Side-chain swaps in a nanobody against inosine/xanthosine triphosphatase

A tryptophan on a strand of the target, inosine/xanthosine triphosphatase, was the most distinctive residue of this site. Around it lay a phenylalanine, a histidine, an arginine on a helix and two short loops. Every structure and binding effect described here was computed, and none was measured.

Target sequence: MHQVISATTNPAKIQAILQAFEEIFGEGSCHITPVAVESGVPEQPFGSEETRAGARNRVDNARRLHPQADFWVAIEAGIDDDATFSWVVIDNGVQRGEARSGHAAAARRHSRQSPPGRSAWPGDVPLYRY

Starting nanobody: EVQLVESGGGLVKPGGSLRLSCAASGFTSIPKLMAWFRQAPGKEREFVSAINWIGATNYADSVKGRFTISRDNAKNSLYLQMNSLRAEDTAVYYCAAAPYFGGPVEDPDDLDYWGQGTLVTVSS

Modelled complex:
């Protein structure tokens, strides 16, 4: 059973984390513990750099507060030029992977909501490298 | 009681290779983190490489592409394959382990257990 800290309490992001981890490790292989941590950036970050910083800060804070886990994961949603996107940061204790999801279509210009479910997870974020 | 015992150090010419081993015993479960550090005469102990329980690795920039860390969880052993050795690689190499993660892996204060070290000398 892999212990995964979600550095967000948002239910859609928690489900995205669980689905991504189970695709790699198998159904029922992971336990997600959500924790509330500060991002150090506005609640709705603007632009890629601010959003990435928020995700990084959440992982840093979650690891500091809950060091006895296997993974620490954050998904931070952001907005730029009328599009939404997310940064994902994953820490496995020795490596940190980061990736950005694609932008939402222009029809979501006024939305500050996180992307739903699996769509918030960029498919190329590795859990580990050899 | 936890013990880490390094072996495989020795004298090697520049460009040569060595393989270090570390036998770990006394852990109740495999440690989440294992690492190699080294200390040259008159210098601070420095990070070389780390590996987690599932095989993910991290390397100091000075050794990337030349050194390969690996572990065998069934034997609770840690290895360092050192290729293309240089004079600046001369140091005492230490095996280190932590049952759980803490701060950054490069910080020696975050490793709980240490071996006695094995000397590697790279010289003509």
């Amino acid at each position: 059973m892999h212990q995964v800290i979600s550095a967000t309490t948002n239910p859609a992001k928690i489900q995205a984390i669980l689905q991504a981890f189970e695709e790699i490790f198998g159904e029922g292989s992971c336990h997600i513990t959500p924790v509330a941590v500060e991002s150090g950036v506005p609640e709705q970050p603007f632009g890629s750099e601010e959003t990435r910083a928020g995700a990084r800060n959440r992982v840093d804070n979650a690891r500091r507060l809950h060091p006895q886990a296997d993974f620490w994961v954050a998904i931070e949603a952001g907005i730029d030029d009328d599009a939404t996107f997310s940064w994902v940061v994953i820490d496995n204790g020795v490596q940190r992977g980061e990736a950005r999801s694609g932008h939402a279509a222009a029809a979501r210009r006024h939305s500050r909501q996180s992307p739903p479910g699996r769509s918030a997870w960029p498919g190329d974020v590795p859990l580990y490298r050899y | 009681e936890v013990q880490l015992v390094e072996s495989g150090g020795g004298l090697v010419k520049p460009g040569g290779s060595l393989r270090l081993s570390c036998a770990a015993s006394g852990f109740t479960s495999i440690p989440k983190l294992m690492a190699w550090f080294r200390q040259a005469p008159g210098k601070e102990r420095e990070f070389v490489s780390a590996i987690n329980w599932i095989g993910a690795t991290n390397y100091a920039d000075s050794v990337k592409g030349r050194f390969t860390i690996s572990r065998d969880n069934a034997k609770n052993s840690l290895y360092l394959q050192m290729n293309s050795l240089r004079a600046e690689d001369t140091a005492v190499y230490y095996c280190a382990a932590a049952p759980y993660f803490g701060g950054p892996v490069e910080d020696p204060d975050d490793l709980d257990y240490w071996g006695q070290g094995t000397l590697v000398t790279v010289s003509s």

Numbering is sequential along each chain, with no antibody scheme applied. In the starting model, binder Lys32 in CDR1 formed a salt bridge with target Asp70. CDR2 lay against target Phe71 and the loop from Asn92 to Gln95, while CDR3 reached target Trp72 and Arg63. Each variant was made from the best design so far, called the parent sequence, and compared with it.

1. The first variant combined N52D and A56T in CDR2. Binder Asn52 had hydrogen-bonded to the backbone of target Asn92 and touched Val94, while binder Ala56 had rested against target Gln95 and Tyr128. With these swaps, predicted binding weakened, and both were dropped. The model gave no reliable pose. Aspartate lacks asparagine's side-chain hydrogen-bond donor, and threonine branches close to the backbone, so either could have been responsible.

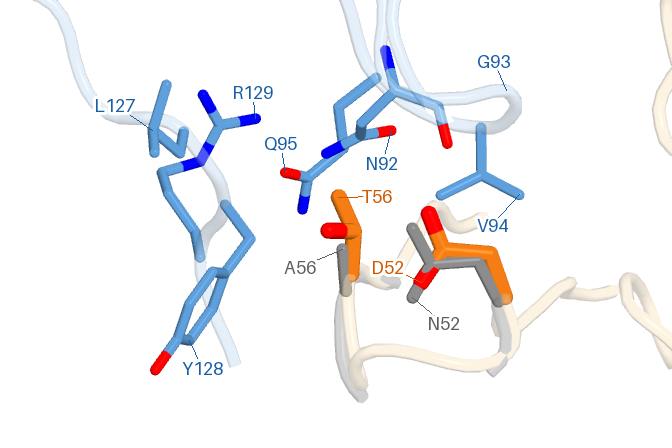
N52D and A56T are laid onto the parent's pose, with old side chains in gray, new ones in orange and target residues, including Asn92, Val94 and Gln95, in blue. In every panel, a dashed line is a polar contact in that particular model; only those that persist from model to model count as bonds in the text.

2. Y100A and F101Y changed neighboring aromatics in CDR3. Binder Tyr100 had grazed target Gln68, and binder Phe101 had sat against target Trp72 and Gly93. The binder bearing both was predicted to engage the target less tightly than the parent sequence, which was kept. It could not be placed with confidence. Losing one ring or adding a hydroxyl to the other might each have spoiled the fit.

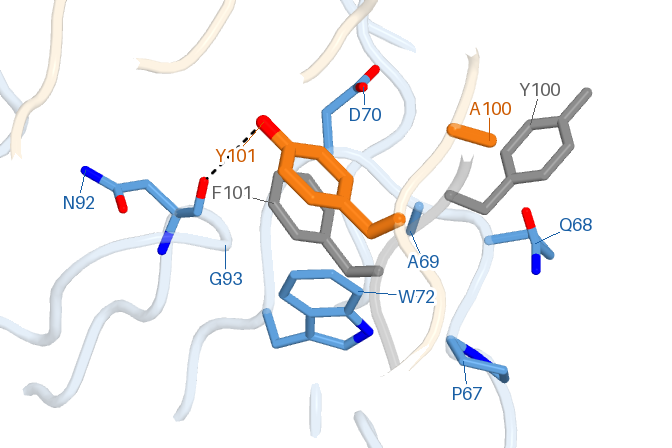
Y100A and F101Y are shown with target Pro67, Gln68, Trp72 and Gly93.

3. Y100L alone replaced the binder tyrosine that had brushed target Gln68. Computed affinity after this swap stood below that of the parent sequence, so tyrosine stayed. No dependable pose emerged, and so light an original contact did not explain the loss.

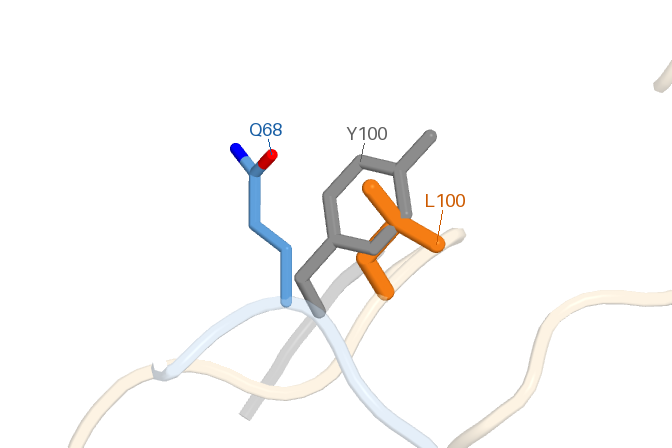
Y100L is shown beside target Gln68.

4. A56V came together with G102R. Binder Ala56 had touched target Gln95 and Tyr128, and the backbone of binder Gly102 had hydrogen-bonded to target Arg63. Carrying these swaps, the modelled complex appeared less stable than the parent's, and neither was kept. Its geometry was uncertain. A new arginine near Arg63 could have brought charge repulsion or restricted the loop, though the branched valine may also have contributed.

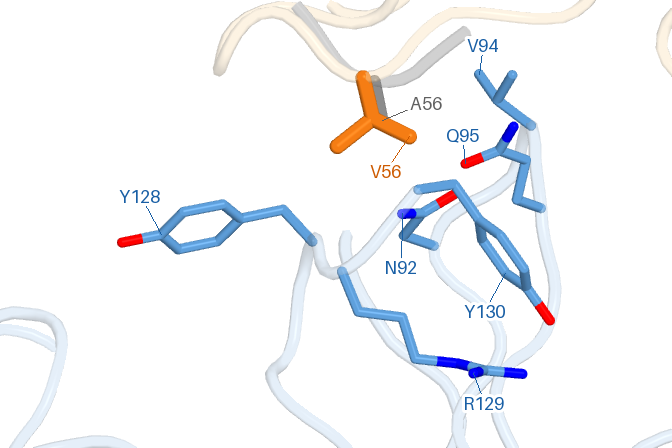
A56V is shown with target Asn92, Val94, Gln95 and Tyr128.

5. N58M replaced a CDR2 asparagine that had both leaned on target Val94 and hydrogen-bonded to its backbone. The prediction showed essentially no change in binding, and the parent sequence was retained. Methionine made only glancing contact with Val94 and no hydrogen bond, which suggested that this bond contributed little in that background.

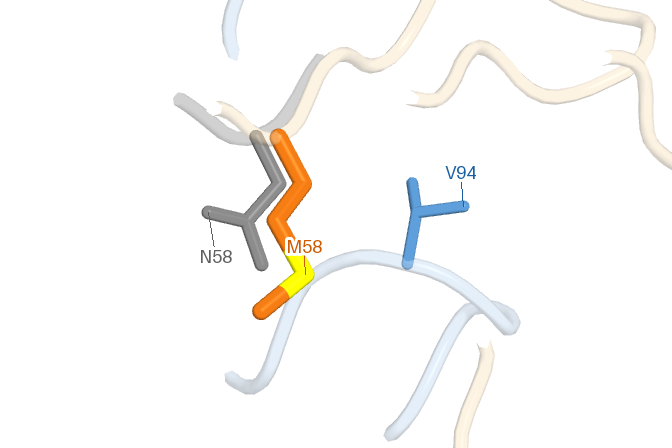
N58M is shown next to target Val94.

6. I54L and A56F were paired in CDR2. Binder Ile54 had contacted target Phe71 and Tyr128, and binder Ala56 had contacted target Gln95 and Tyr128. With this pair, predicted binding improved, and the variant became the parent sequence. Leu54 met target Phe25 and Phe71, while Phe56 spread across target Asn92, Gln95 and Tyr130. Binder Trp53 lost its contact with target Phe71. The flat ring plausibly covered surface that alanine could not reach, but the gain could not be assigned to either swap alone.

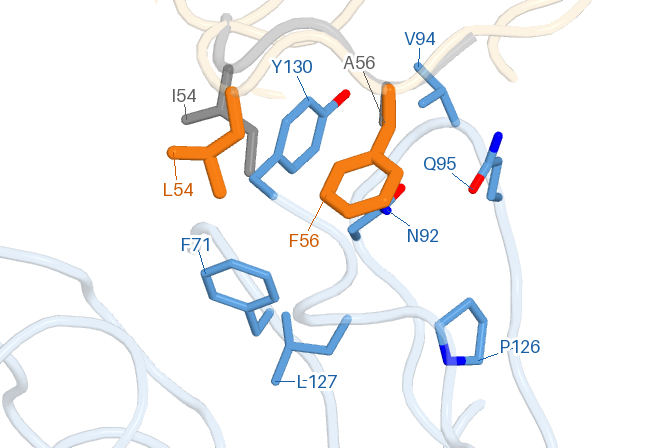
I54L and A56F are shown with target Phe71, Asn92, Gln95 and Tyr130.

7. W53M replaced the CDR2 tryptophan, which by then lay against target His2 and Asp70. The binder bearing it was predicted to engage the target more tightly than the parent sequence, and the swap was carried forward. Met53 itself made no lasting target contact. However, binder Phe56 gained contact with target Phe71, binder Tyr100 reached target Pro67, and binder Phe101 formed a backbone-to-backbone hydrogen bond with that proline. Removing the bulky indole may have let both loops settle closer.

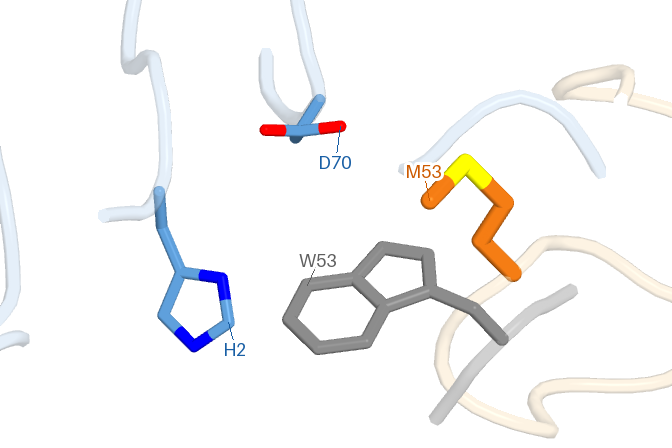
W53M is shown with target His2 and Asp70.

8. F56I and N58K were tried together. Binder Phe56 had covered target Phe71, Asn92 and Gln95, and binder Asn58 had touched and hydrogen-bonded to target Val94. Predicted affinity stood far below that of the parent sequence, and the pair was discarded. There was no trustworthy pose to inspect. Since position 58 had tolerated methionine, loss of the ring seemed the likelier cause, although lysine's charge could also have mattered.

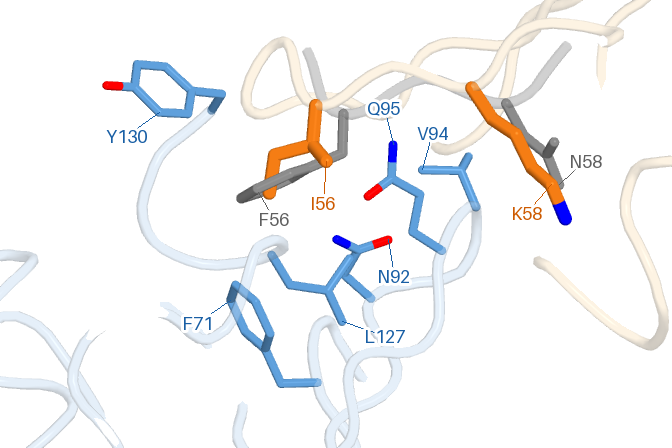
F56I and N58K are shown with target Phe71, Asn92, Val94 and Gln95.

9. This variant combined L54S with F56I. Binder Leu54 had rested on target His2 and Phe71, and binder Phe56 on target Phe71, Asn92 and Gln95. Carrying both swaps, the modelled complex appeared much less stable than the parent's, so neither was adopted. The binder's placement was unresolved. Together the swaps probably stripped hydrophobic cover from around target Phe71, but serine's own share was unknown.

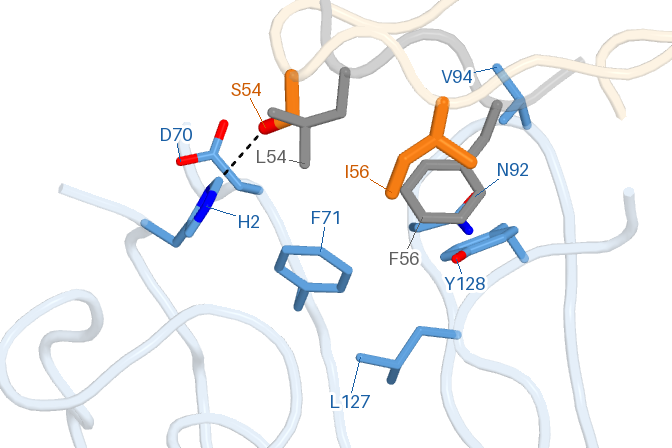
L54S and F56I are shown with target His2, Phe71 and Asn92.

10. Y100L was tried in the current parent, where binder Tyr100 lay against target Pro67 and Gln68. The computed change in binding was negligible, and tyrosine was retained. Leucine kept both contacts, so an aliphatic side chain apparently sufficed here. The same swap had been unfavorable in variant 3, suggesting that its effect depended on how the rest of the binder sat.

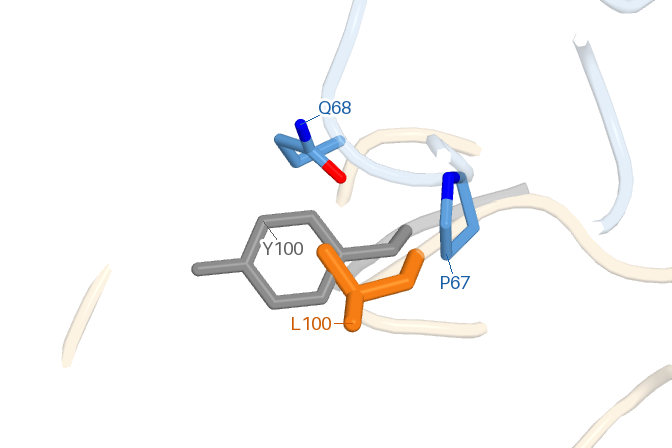
Y100L is shown with target Pro67 and Gln68.

11. D110T replaced a CDR3 aspartate that had no persistent contact with the target. With this swap, predicted binding improved greatly, and the variant became the parent sequence. Thr110 made no steady contact either. Binder Lys32 gained contact with target Gln68, while binder Phe56 lost target Phe71 and binder Gly102 lost its hydrogen bond to target Arg63. These shifts did not explain so large a gain. An altered CDR3 shape or the removal of a negative charge might have been involved.

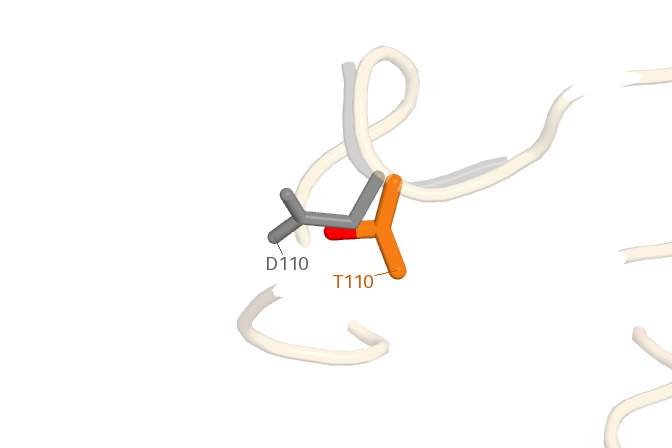
D110T is shown with no target residue near enough to be drawn.

12. F101T replaced the binder phenylalanine whose ring lay against target Trp72 and Gly93 and whose backbone bonded to target Pro67. The binder bearing it was predicted to engage the target far less tightly than the parent sequence and was set aside. Of those contacts, threonine kept only Gly93. It was probably too short to reach the tryptophan and hold the backbone in position.

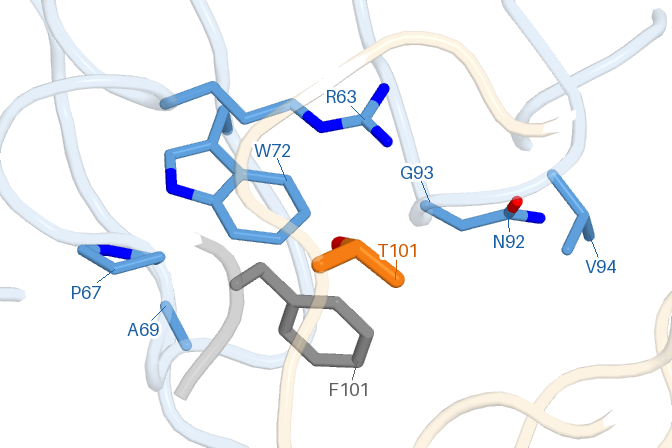
F101T is shown with target Pro67, Trp72 and Gly93.

13. F101N changed the same binder residue, with its contacts to target Pro67, Trp72 and Gly93. Computed affinity stood below that of the parent sequence, so phenylalanine stayed. Asparagine preserved those contacts and added hydrogen bonds from its backbone to target Arg63 and from its side chain to the backbone of target Ala69. Meanwhile, binder Val105 lost touch with target Val94. The new bonds may not have repaid the cost of taking an amide out of water and giving up aromatic packing.

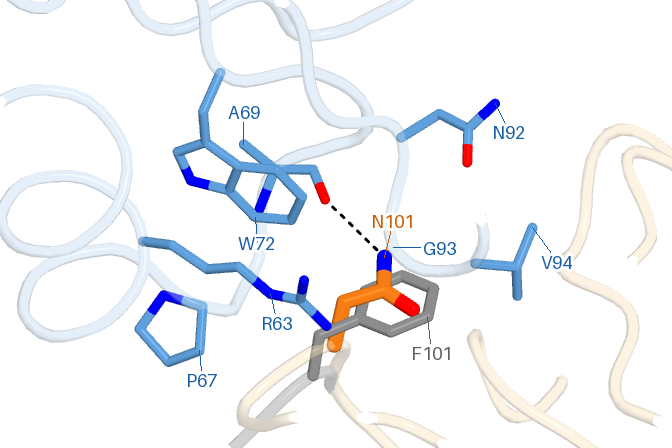
F101N is shown with target Arg63, Pro67, Ala69 and Trp72.

14. P104D replaced a CDR3 proline that had no sustained target contact. Carrying this swap, the modelled complex appeared less stable than the parent's, and proline was kept. Aspartate also lacked a steady partner, so contacts offered no explanation. Proline may have braced the loop between binder Gly103 and Val105, which both touched the target, or the added charge may have been unfavorable.

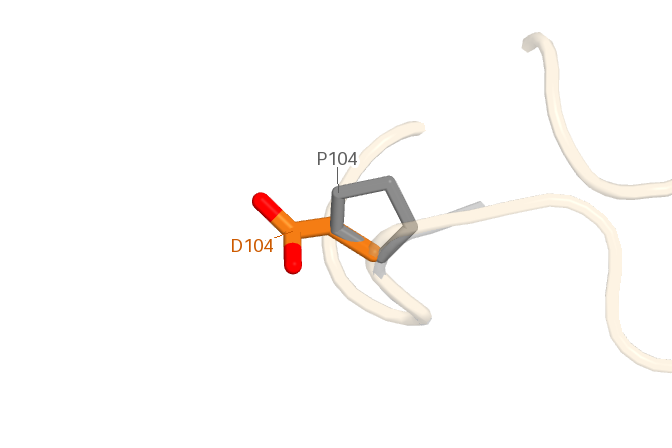
P104D is shown with no target residue within drawing range.

15. N52M replaced the binder asparagine that hydrogen-bonded to the backbone of target Asn92 and lay against Val94. The predicted change in binding was a large decrease, and the swap was dropped. No convincing pose was found. Methionine, like the aspartate in variant 1, cannot donate a side-chain hydrogen bond, which pointed to a need for a compact donor here.

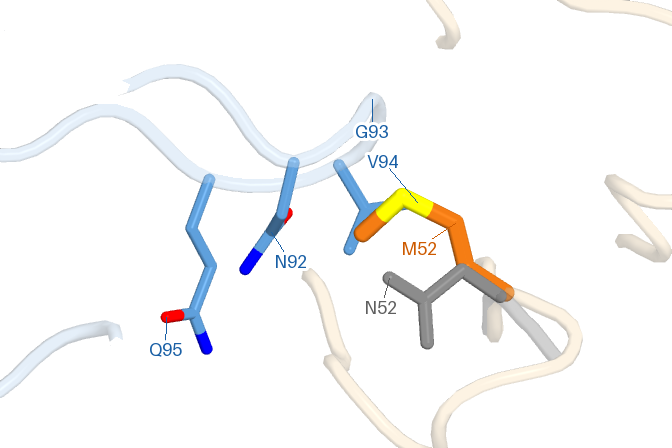
N52M is laid onto the parent's pose beside target Asn92, Gly93, Val94 and Gln95.

16. F56I was made alone, replacing the binder ring that rested on target Asn92 and Gln95. With this swap, predicted binding weakened sharply, and the parent sequence stood. The model could not settle on a pose. Isoleucine is hydrophobic too, so the likely issue was shape, with a side chain branched at the beta carbon replacing a broad, flat one. This swap could therefore have accounted for much of the loss in variants 8 and 9.

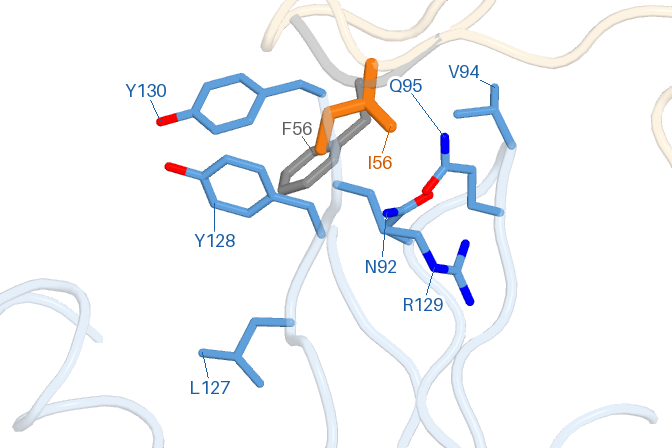
F56I is shown with target Asn92, Val94, Gln95 and Tyr130.

The best design overall was variant 11, carrying W53M, I54L, A56F and D110T. Its predicted binding was far better than that of the starting nanobody, and its interface was modelled with moderate confidence.

Final sequence: EVQLVESGGGLVKPGGSLRLSCAASGFTSIPKLMAWFRQAPGKEREFVSAINMLGFTNYADSVKGRFTISRDNAKNSLYLQMNSLRAEDTAVYYCAAAPYFGGPVEDPDTLDYWGQGTLVTVSS

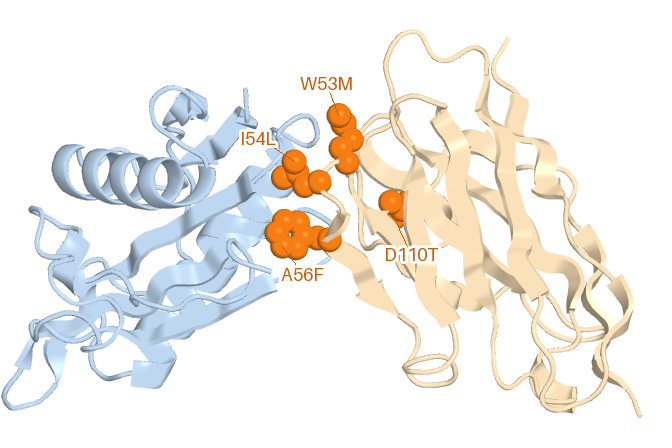
The final complex is shown with the target in pale blue, the binder in pale orange and the side chains that differ from the start as orange spheres.

Against this target, the predictions favored a binder with phenylalanine at 101 against target Trp72 and Gly93, phenylalanine at 56 across target Asn92 and Gln95, and asparagine at 52 bonding to the backbone of target Asn92. Supporting contacts, none tested in isolation, came from binder Leu54 on target His2 and Phe71, binder Lys32 paired with target Asp70, the backbone of binder Gly103 at target Arg63, and binder Val105 on target Val94. Binder position 58 tolerated methionine, and position 100 tolerated leucine only after CDR2 had changed.

At binder positions left without steady target contacts, the predictions preferred methionine to tryptophan at 53, threonine to aspartate at 110, and proline to aspartate at 104. They argued against small polar residues at 101, methionine at 52 and isoleucine at 56. Threonine and valine at 56, both also beta-branched, appeared only in pairs of swaps that were predicted to weaken binding.